# Fitting a nanobody to a bacterial response regulator

The target is a response regulator from Verrucomicrobiota, or possibly one domain of it. Its binding site combines a helical face with neighboring loops, where hydrophobic side chains lie beside an acidic patch.

Target sequence: MNKRKILVIDDEEGFTRLVKLNLEKTGRFEVKAENDALRCLQTARDFQPDLILLDIVMPGKDGGEVLAELQQDLALKDVPVIFLTATVTLKGVEAQGGFIRDMPFLAKPVDPKTLVRRIEEELEHSGR

Starting nanobody sequence: EVQLVESGGGLVQAGGSLRLSCVASGIDVAIALLAWYRQPPGNERDWVATIFLESTAYADSVKGRFTVSRDNAKNTLYLQMNSLEPEDTATYYCWDIVRRIWGQGTLVTVSS

Structure prediction before any mutation:
Amino acid sequence: MNKRKILVIDDEEGFTRLVKLNLEKTGRFEVKAENDALRCLQTARDFQPDLILLDIVMPGKDGGEVLAELQQDLALKDVPVIFLTATVTLKGVEAQGGFIRDMPFLAKPVDPKTLVRRIEEELEHSGR
Amino acid sequence: EVQLVESGGGLVQAGGSLRLSCVASGIDVAIALLAWYRQPPGNERDWVATIFLESTAYADSVKGRFTVSRDNAKNTLYLQMNSLEPEDTATYYCWDIVRRIWGQGTLVTVSS
């Protein structure tokens, strides 16, 4: 089975490096990190991810703006996106079943086991 | 109130070692997503190392020479710096990634 391709978009190099390490050590994922919100669309086009982890708060261009750009691209618009955010309370997360404006999300910091489980759930839902 | 207080900086000769400390209050270092950054004189802050749970990551420029760790009983984050070079001269900061809170910094000067 081919490894699933995960793009993580977050301005924090240390966080994206840890996500990459933790996901890749499972043997089930190939991970690309993008720390510059202005490069996200090009990086996604080049990498052709199966799923995108997307931070909401970033310098220059926020996660909502990045999502809008992805949704306008014919090759990328159907790629599942999970938001990563520090701005949602744990209670708010539980009340909406892990969704913000109908988009799945995870509150940072997220432990590796929870991250893998949520990624696999969203890949299954999308048929990927 | 969350506070991060760095210490352990000083003057050291090239090839030497230092251990920096970051004492935290208001957060639990055992489960926090924490990082070390450094700001060389006249430059921007650069990422150095990050720790979360059992995972660590390092900038390429310090990999193999620096080790991030913590002591949960003392609620303290450490940066062990070995084989120091003049290019490591900087003010070193502790950073809570999620809460976006900086410590005050501790100066490390590496002389040739």

All structures and outcomes here were computed, so they describe predicted binding rather than measurements. Residues are numbered sequentially along each chain, without an antibody numbering scheme.

At the start, the nanobody's CDR2 lay across the target's helix around L18 and reached the stretch from P109 to D111. CDR3 faced the target's D11, E12, K108 and P109. Each design was built on and compared with the template, meaning the best design so far. Edits always refer to the nanobody.

## CDR2, CDR3 and the helical face

The first design combined T50L, Y58K and V98A, and predicted binding was greatly reduced. In the template, CDR2's T50 rested on the target's G14 and L18, Y58 made a backbone hydrogen bond with the target's R17, and CDR3's V98 lay against the target's K108 and P109. The variant could not be placed reliably, so its contacts offered no way to assign blame.

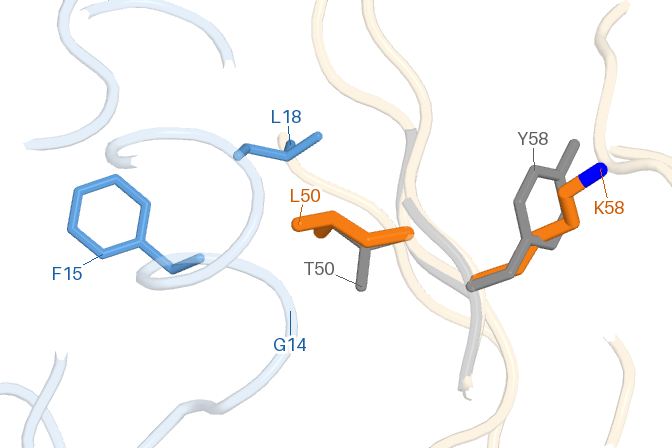
T50L and Y58K overlaid on the template's pose near target G14, F15 and L18, with old side chains gray, new ones orange and target residues blue. These views use one predicted model apiece and draw its polar contacts as dashes; the text follows the consensus of the predictions, so the two can differ.

F52V, S55N and R100L also reduced predicted binding sharply. They replaced an aromatic ring lying on the target's P109, V110 and D111, a serine hydrogen-bonded to its N22, and an arginine forming a salt bridge with its D11. Leucine cannot make that salt bridge, but with no dependable model of the complex, the cause stayed open. The starting nanobody remained the template.

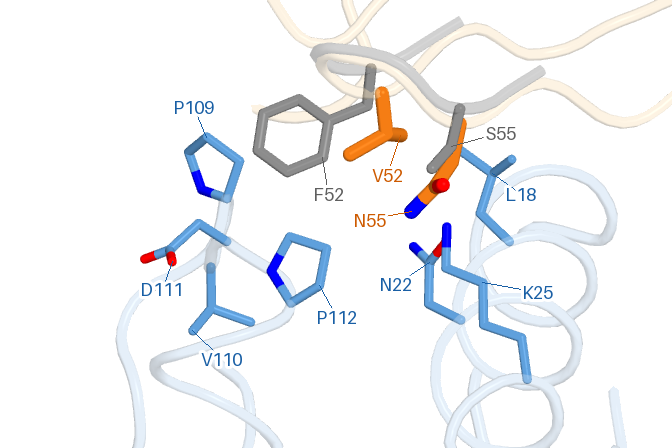
F52V and S55N overlaid on the template's pose near target N22, P109, V110 and D111.

With F52W, T56A and V98P, predicted binding improved. The larger ring at 52 left the target's P109, kept V110 and D111, and reached F15, L18, V19 and P112. It also hydrogen-bonded to the backbone of V110, which a phenylalanine side chain cannot do. Position 56 only grazed the target before and after, P98 kept the contact with target K108, and the nanobody's R100 gained packing and a hydrogen bond to the backbone of target V57. Tryptophan's fit in the hydrophobic patch was a plausible source of the gain, though it was not tested alone. All three edits entered the template.

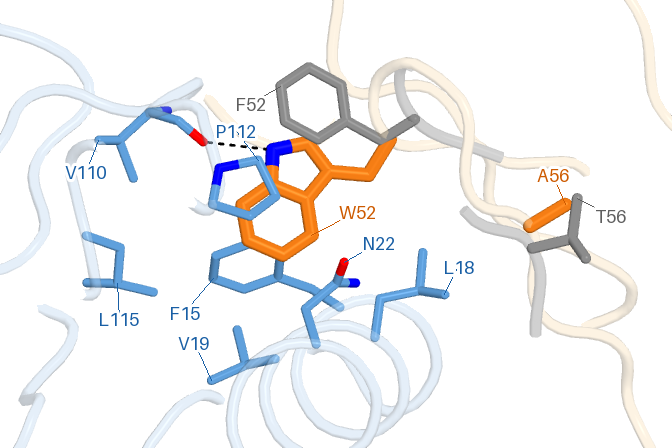
F52W and T56A, with target F15, L18, V19, V110 and P112.

A57V, alone in CDR2, brought a large reduction in predicted binding. Alanine had rested on the target's R17 and L18, and valine kept both while adding G14. The contacts did not explain the loss, and alanine stayed.

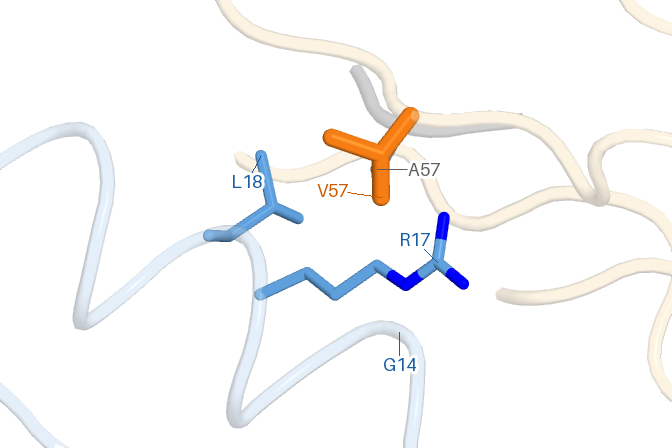
A57V beside target G14, R17 and L18.

Predicted binding was again much reduced by L33V, A57S and P98I. In CDR1, the shorter V33 traded the target's F15 for P109. S57 added a hydrogen bond to the backbone of target G14, and I98 spread from target K108 onto A86 and P109. Meanwhile, the nanobody's R100 stopped packing against target V57. The new contacts may not have made up for those lost, and the edits were dropped.

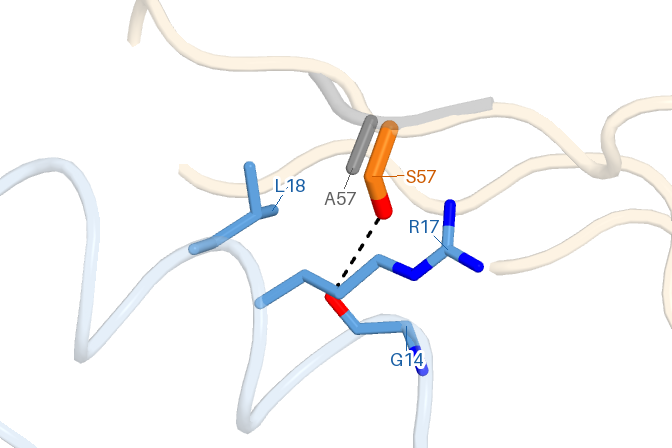
A57S beside target G14, R17 and L18.

## CDR3 and the acidic loop

The next design carried I31G, A56W and I97S, and its predicted binding was improved. Positions 31 and 56 only brushed the target's P109 and L18, respectively, whichever side chain they held. In CDR3, isoleucine had pressed against the target's E12, whereas serine hydrogen-bonded to it. E12 also gained a salt bridge with the nanobody's R100 and lost its hydrogen bond to framework Y37. A hydroxyl should suit a carboxylate better than a hydrocarbon does, although the gain belonged to the edits as a group. This became the template.

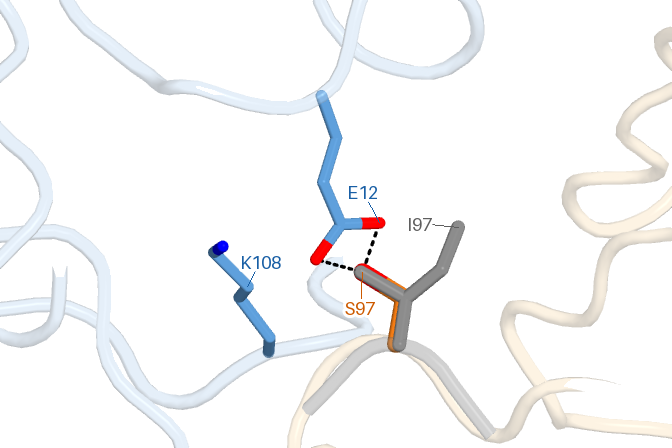
I97S, with target E12 and K108.

W95N reduced predicted binding. The CDR3 tryptophan had both packed against the target's E12 and hydrogen-bonded to it, while asparagine hardly reached it. The nanobody also lost S97's hydrogen bond to E12 and R100's packing on target V57. The large ring probably supported its neighbors as well as making its own contacts, and it was retained.

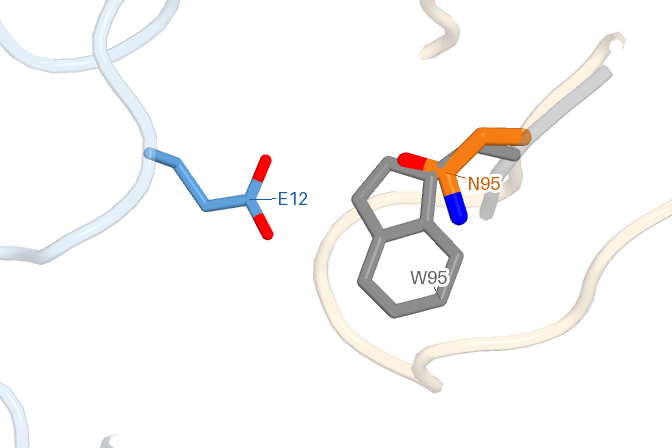
W95N beside target E12.

Combining A57G, Y58H and S97K left predicted binding far below the template's. Before the edits, A57 touched the target's L18, Y58's backbone bonded to its R17, and S97 bonded to its E12. Lysine might seem a natural partner for an acidic loop, but the variant had no trustworthy pose in which to check that idea.

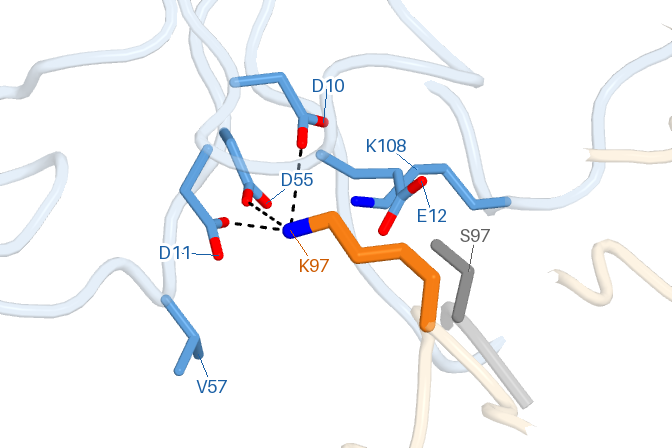
S97K, with target D11, E12 and K108.

For T50A, L53A and R100S, predicted binding was reduced. A50 kept the target's G14 but lost L18, and position 53 shifted from target D111 to P112. Arginine at 100 had formed salt bridges with the target's D11 and E12 and engaged its V57, whereas the short, neutral serine made no lasting contact. The nanobody's W95 also lost its hydrogen bond to E12, and P98 left target A86. Losing the charge pairing was a likely contributor, though not an isolated one. The template stood.

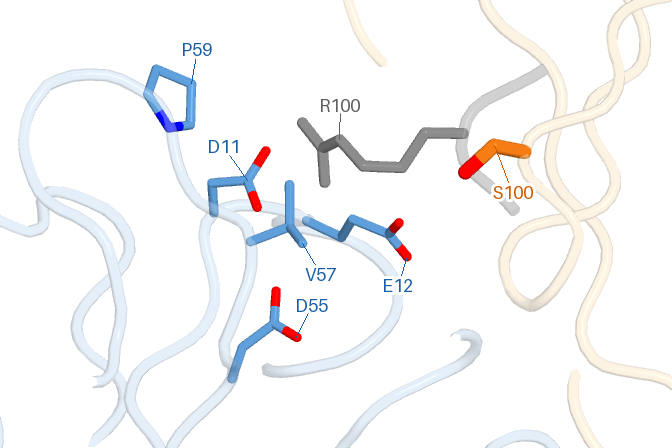
R100S, with target D11, E12 and V57.

## CDR2 between the helix and P112

A57T left predicted binding essentially unchanged. Alanine in this template packed only on the target's L18, while threonine also reached G14 and R17. Elsewhere, the nanobody's P98 lost target A86. Covering more of the helix brought no evident benefit, so the edit was not kept.

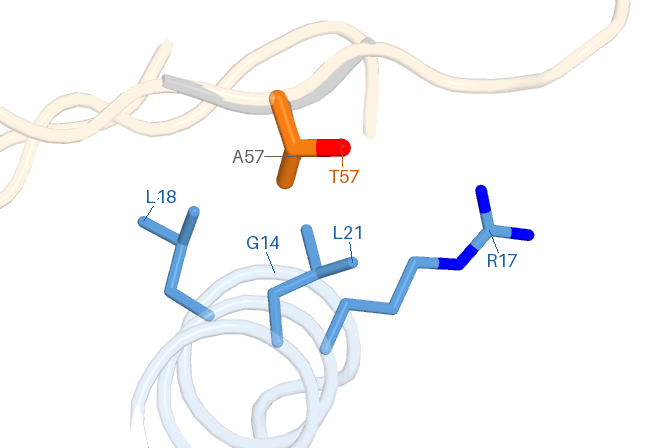
A57T beside target G14, R17, L18 and L21.

Predicted binding improved with L53S alone. Leucine had lain against the target's charged D111, whereas serine rested on P112, and the nanobody's P98 again let go of target A86. Taking a hydrophobic side chain away from a carboxylate may have helped, as may the new contact with the proline. S53 was carried forward.

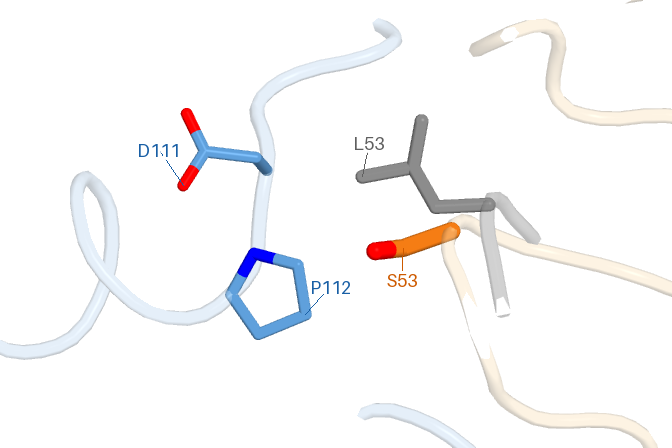
L53S beside target D111 and P112.

A57V was tried on this newer template, and predicted binding was about the same. Valine touched the target's G14, R17 and L18, just as it had when it was so costly. Its effect therefore seemed to depend on the rest of the nanobody, in a way these contacts did not reveal. The template kept alanine.

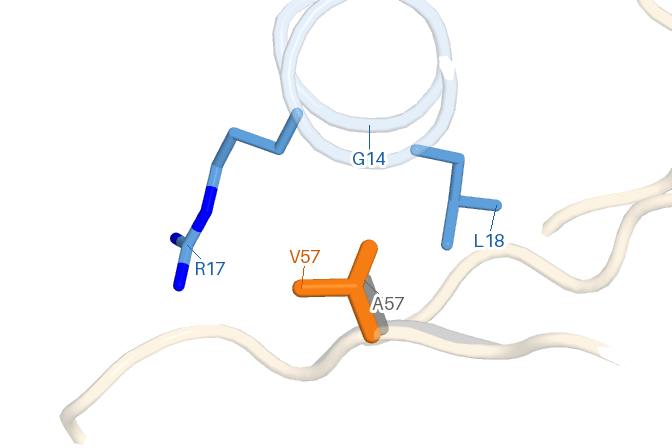
A57V on the newer template, with target G14, R17 and L18.

Together, S55D, A57G and R100K reduced predicted binding. The nanobody's new D55 preserved the hydrogen bond to target N22 and added a salt bridge with target K25, but G57 nearly lost touch with target L18. K100 kept the target's E12 and V57, gave up D11, and sat near the target's K108, another positive charge. Arginine's broad guanidinium group may span the two acids better than lysine's amine, though the other edits could also have mattered. None was adopted.

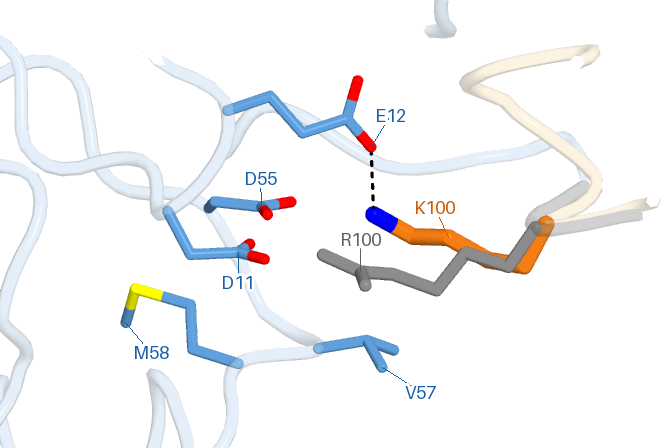
R100K, with target D11, E12 and V57.

On its own, T50L reduced predicted binding. Leucine kept threonine's contacts with the target's G14 and L18 and added F15, but the nanobody's R100 lost its salt bridge with target E12. Extra bulk against the helix may have shifted the nanobody enough to disturb the acidic loop contacts. Threonine stayed.

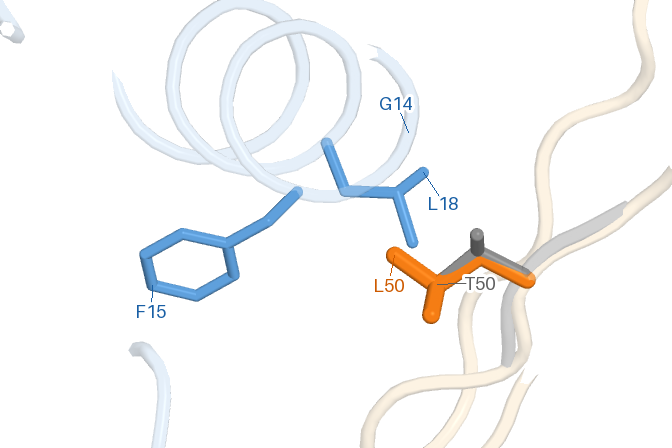
T50L beside target G14, F15 and L18.

A design with W52F, S53G and A57V showed reduced predicted binding. Phenylalanine returned to the target's P109, V110 and D111, giving up F15, L18, V19, P112 and the hydrogen bond to V110's backbone. G53 made no persistent contact, the valine at 57 lay on the helix as before, and the nanobody's L33 gained target P109. Since A57V alone had been neutral on this template, suspicion fell on positions 52 and 53. The template was kept.

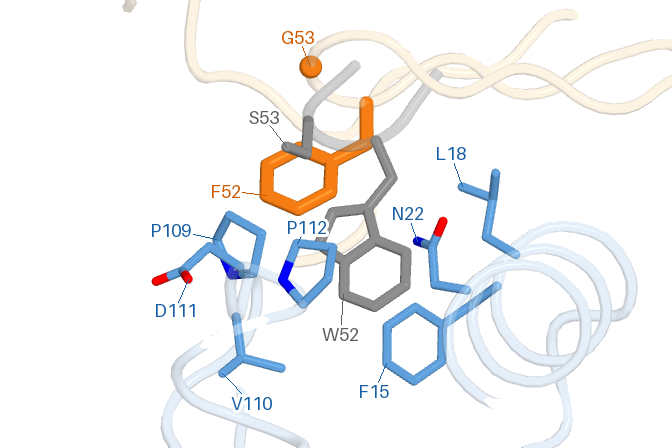
W52F and S53G, with target F15, L18, P109, V110 and P112.

S53M made no appreciable difference to predicted binding. Methionine kept serine's contact with the target's P112 and added D111. A long, largely nonpolar side chain was thus tolerated, suggesting that serine's advantage over leucine had more to do with fit near P112 than with size or polarity alone. Serine was retained.

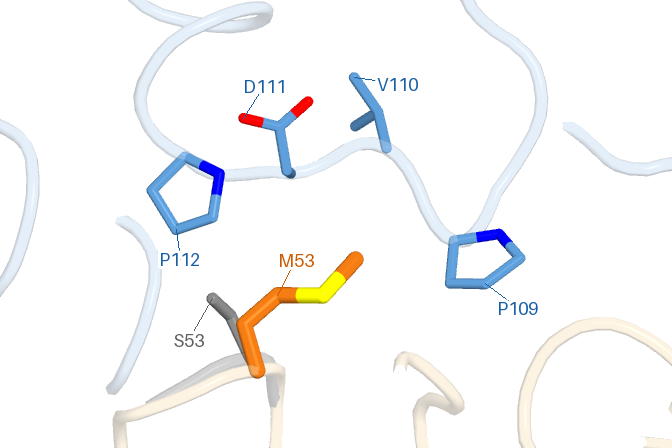
S53M beside target D111 and P112.

## The whole interface

The best design overall was the one made by L53S. It differed from the start by I31G, F52W, L53S, T56W, I97S and V98P. Its predicted binding was greatly improved over the start, and its interface was modelled with confidence.

Final nanobody sequence: EVQLVESGGGLVQAGGSLRLSCVASGIDVAGALLAWYRQPPGNERDWVATIWSESWAYADSVKGRFTVSRDNAKNTLYLQMNSLEPEDTATYYCWDSPRRIWGQGTLVTVSS

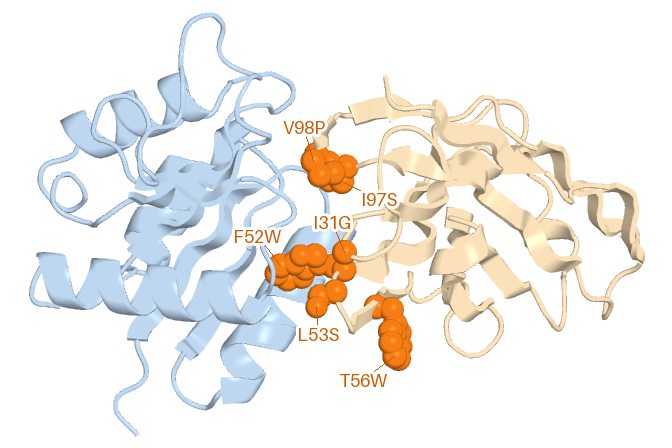
The final complex, with the target pale blue, the nanobody pale orange and side chains that differ from the start as orange spheres.

On the hydrophobic side, the predictions favored tryptophan at nanobody position 52, covering the target's F15, L18, V19, V110 and P112 and hydrogen-bonding to V110's backbone. Beside it, serine or methionine at 53 reached target P112. Along the helix, they favored a compact T50 and A57, in an interface that also had L33 on target F15, W47 on target E13, G14 and R17, S55 bonded to target N22, and both D60 and Y58's backbone engaging target R17.

At the acidic loop, the predictions favored hydrogen-bond donors and positive charge: W95 and S97 on the target's E12, and R100 bridging its D11 and E12, with P98 nearby on the target's K108 and P109. The support for W52, S97 and R100 came only from combined edits.

The clearest things to avoid were leucine at 50 or 53 and asparagine at 95. Enlarging position 57 was at best neutral, and every design that replaced R100 had reduced predicted binding. Extra contact with this target was no guarantee of a better prediction, particularly when contacts at the acidic loop were lost along the way.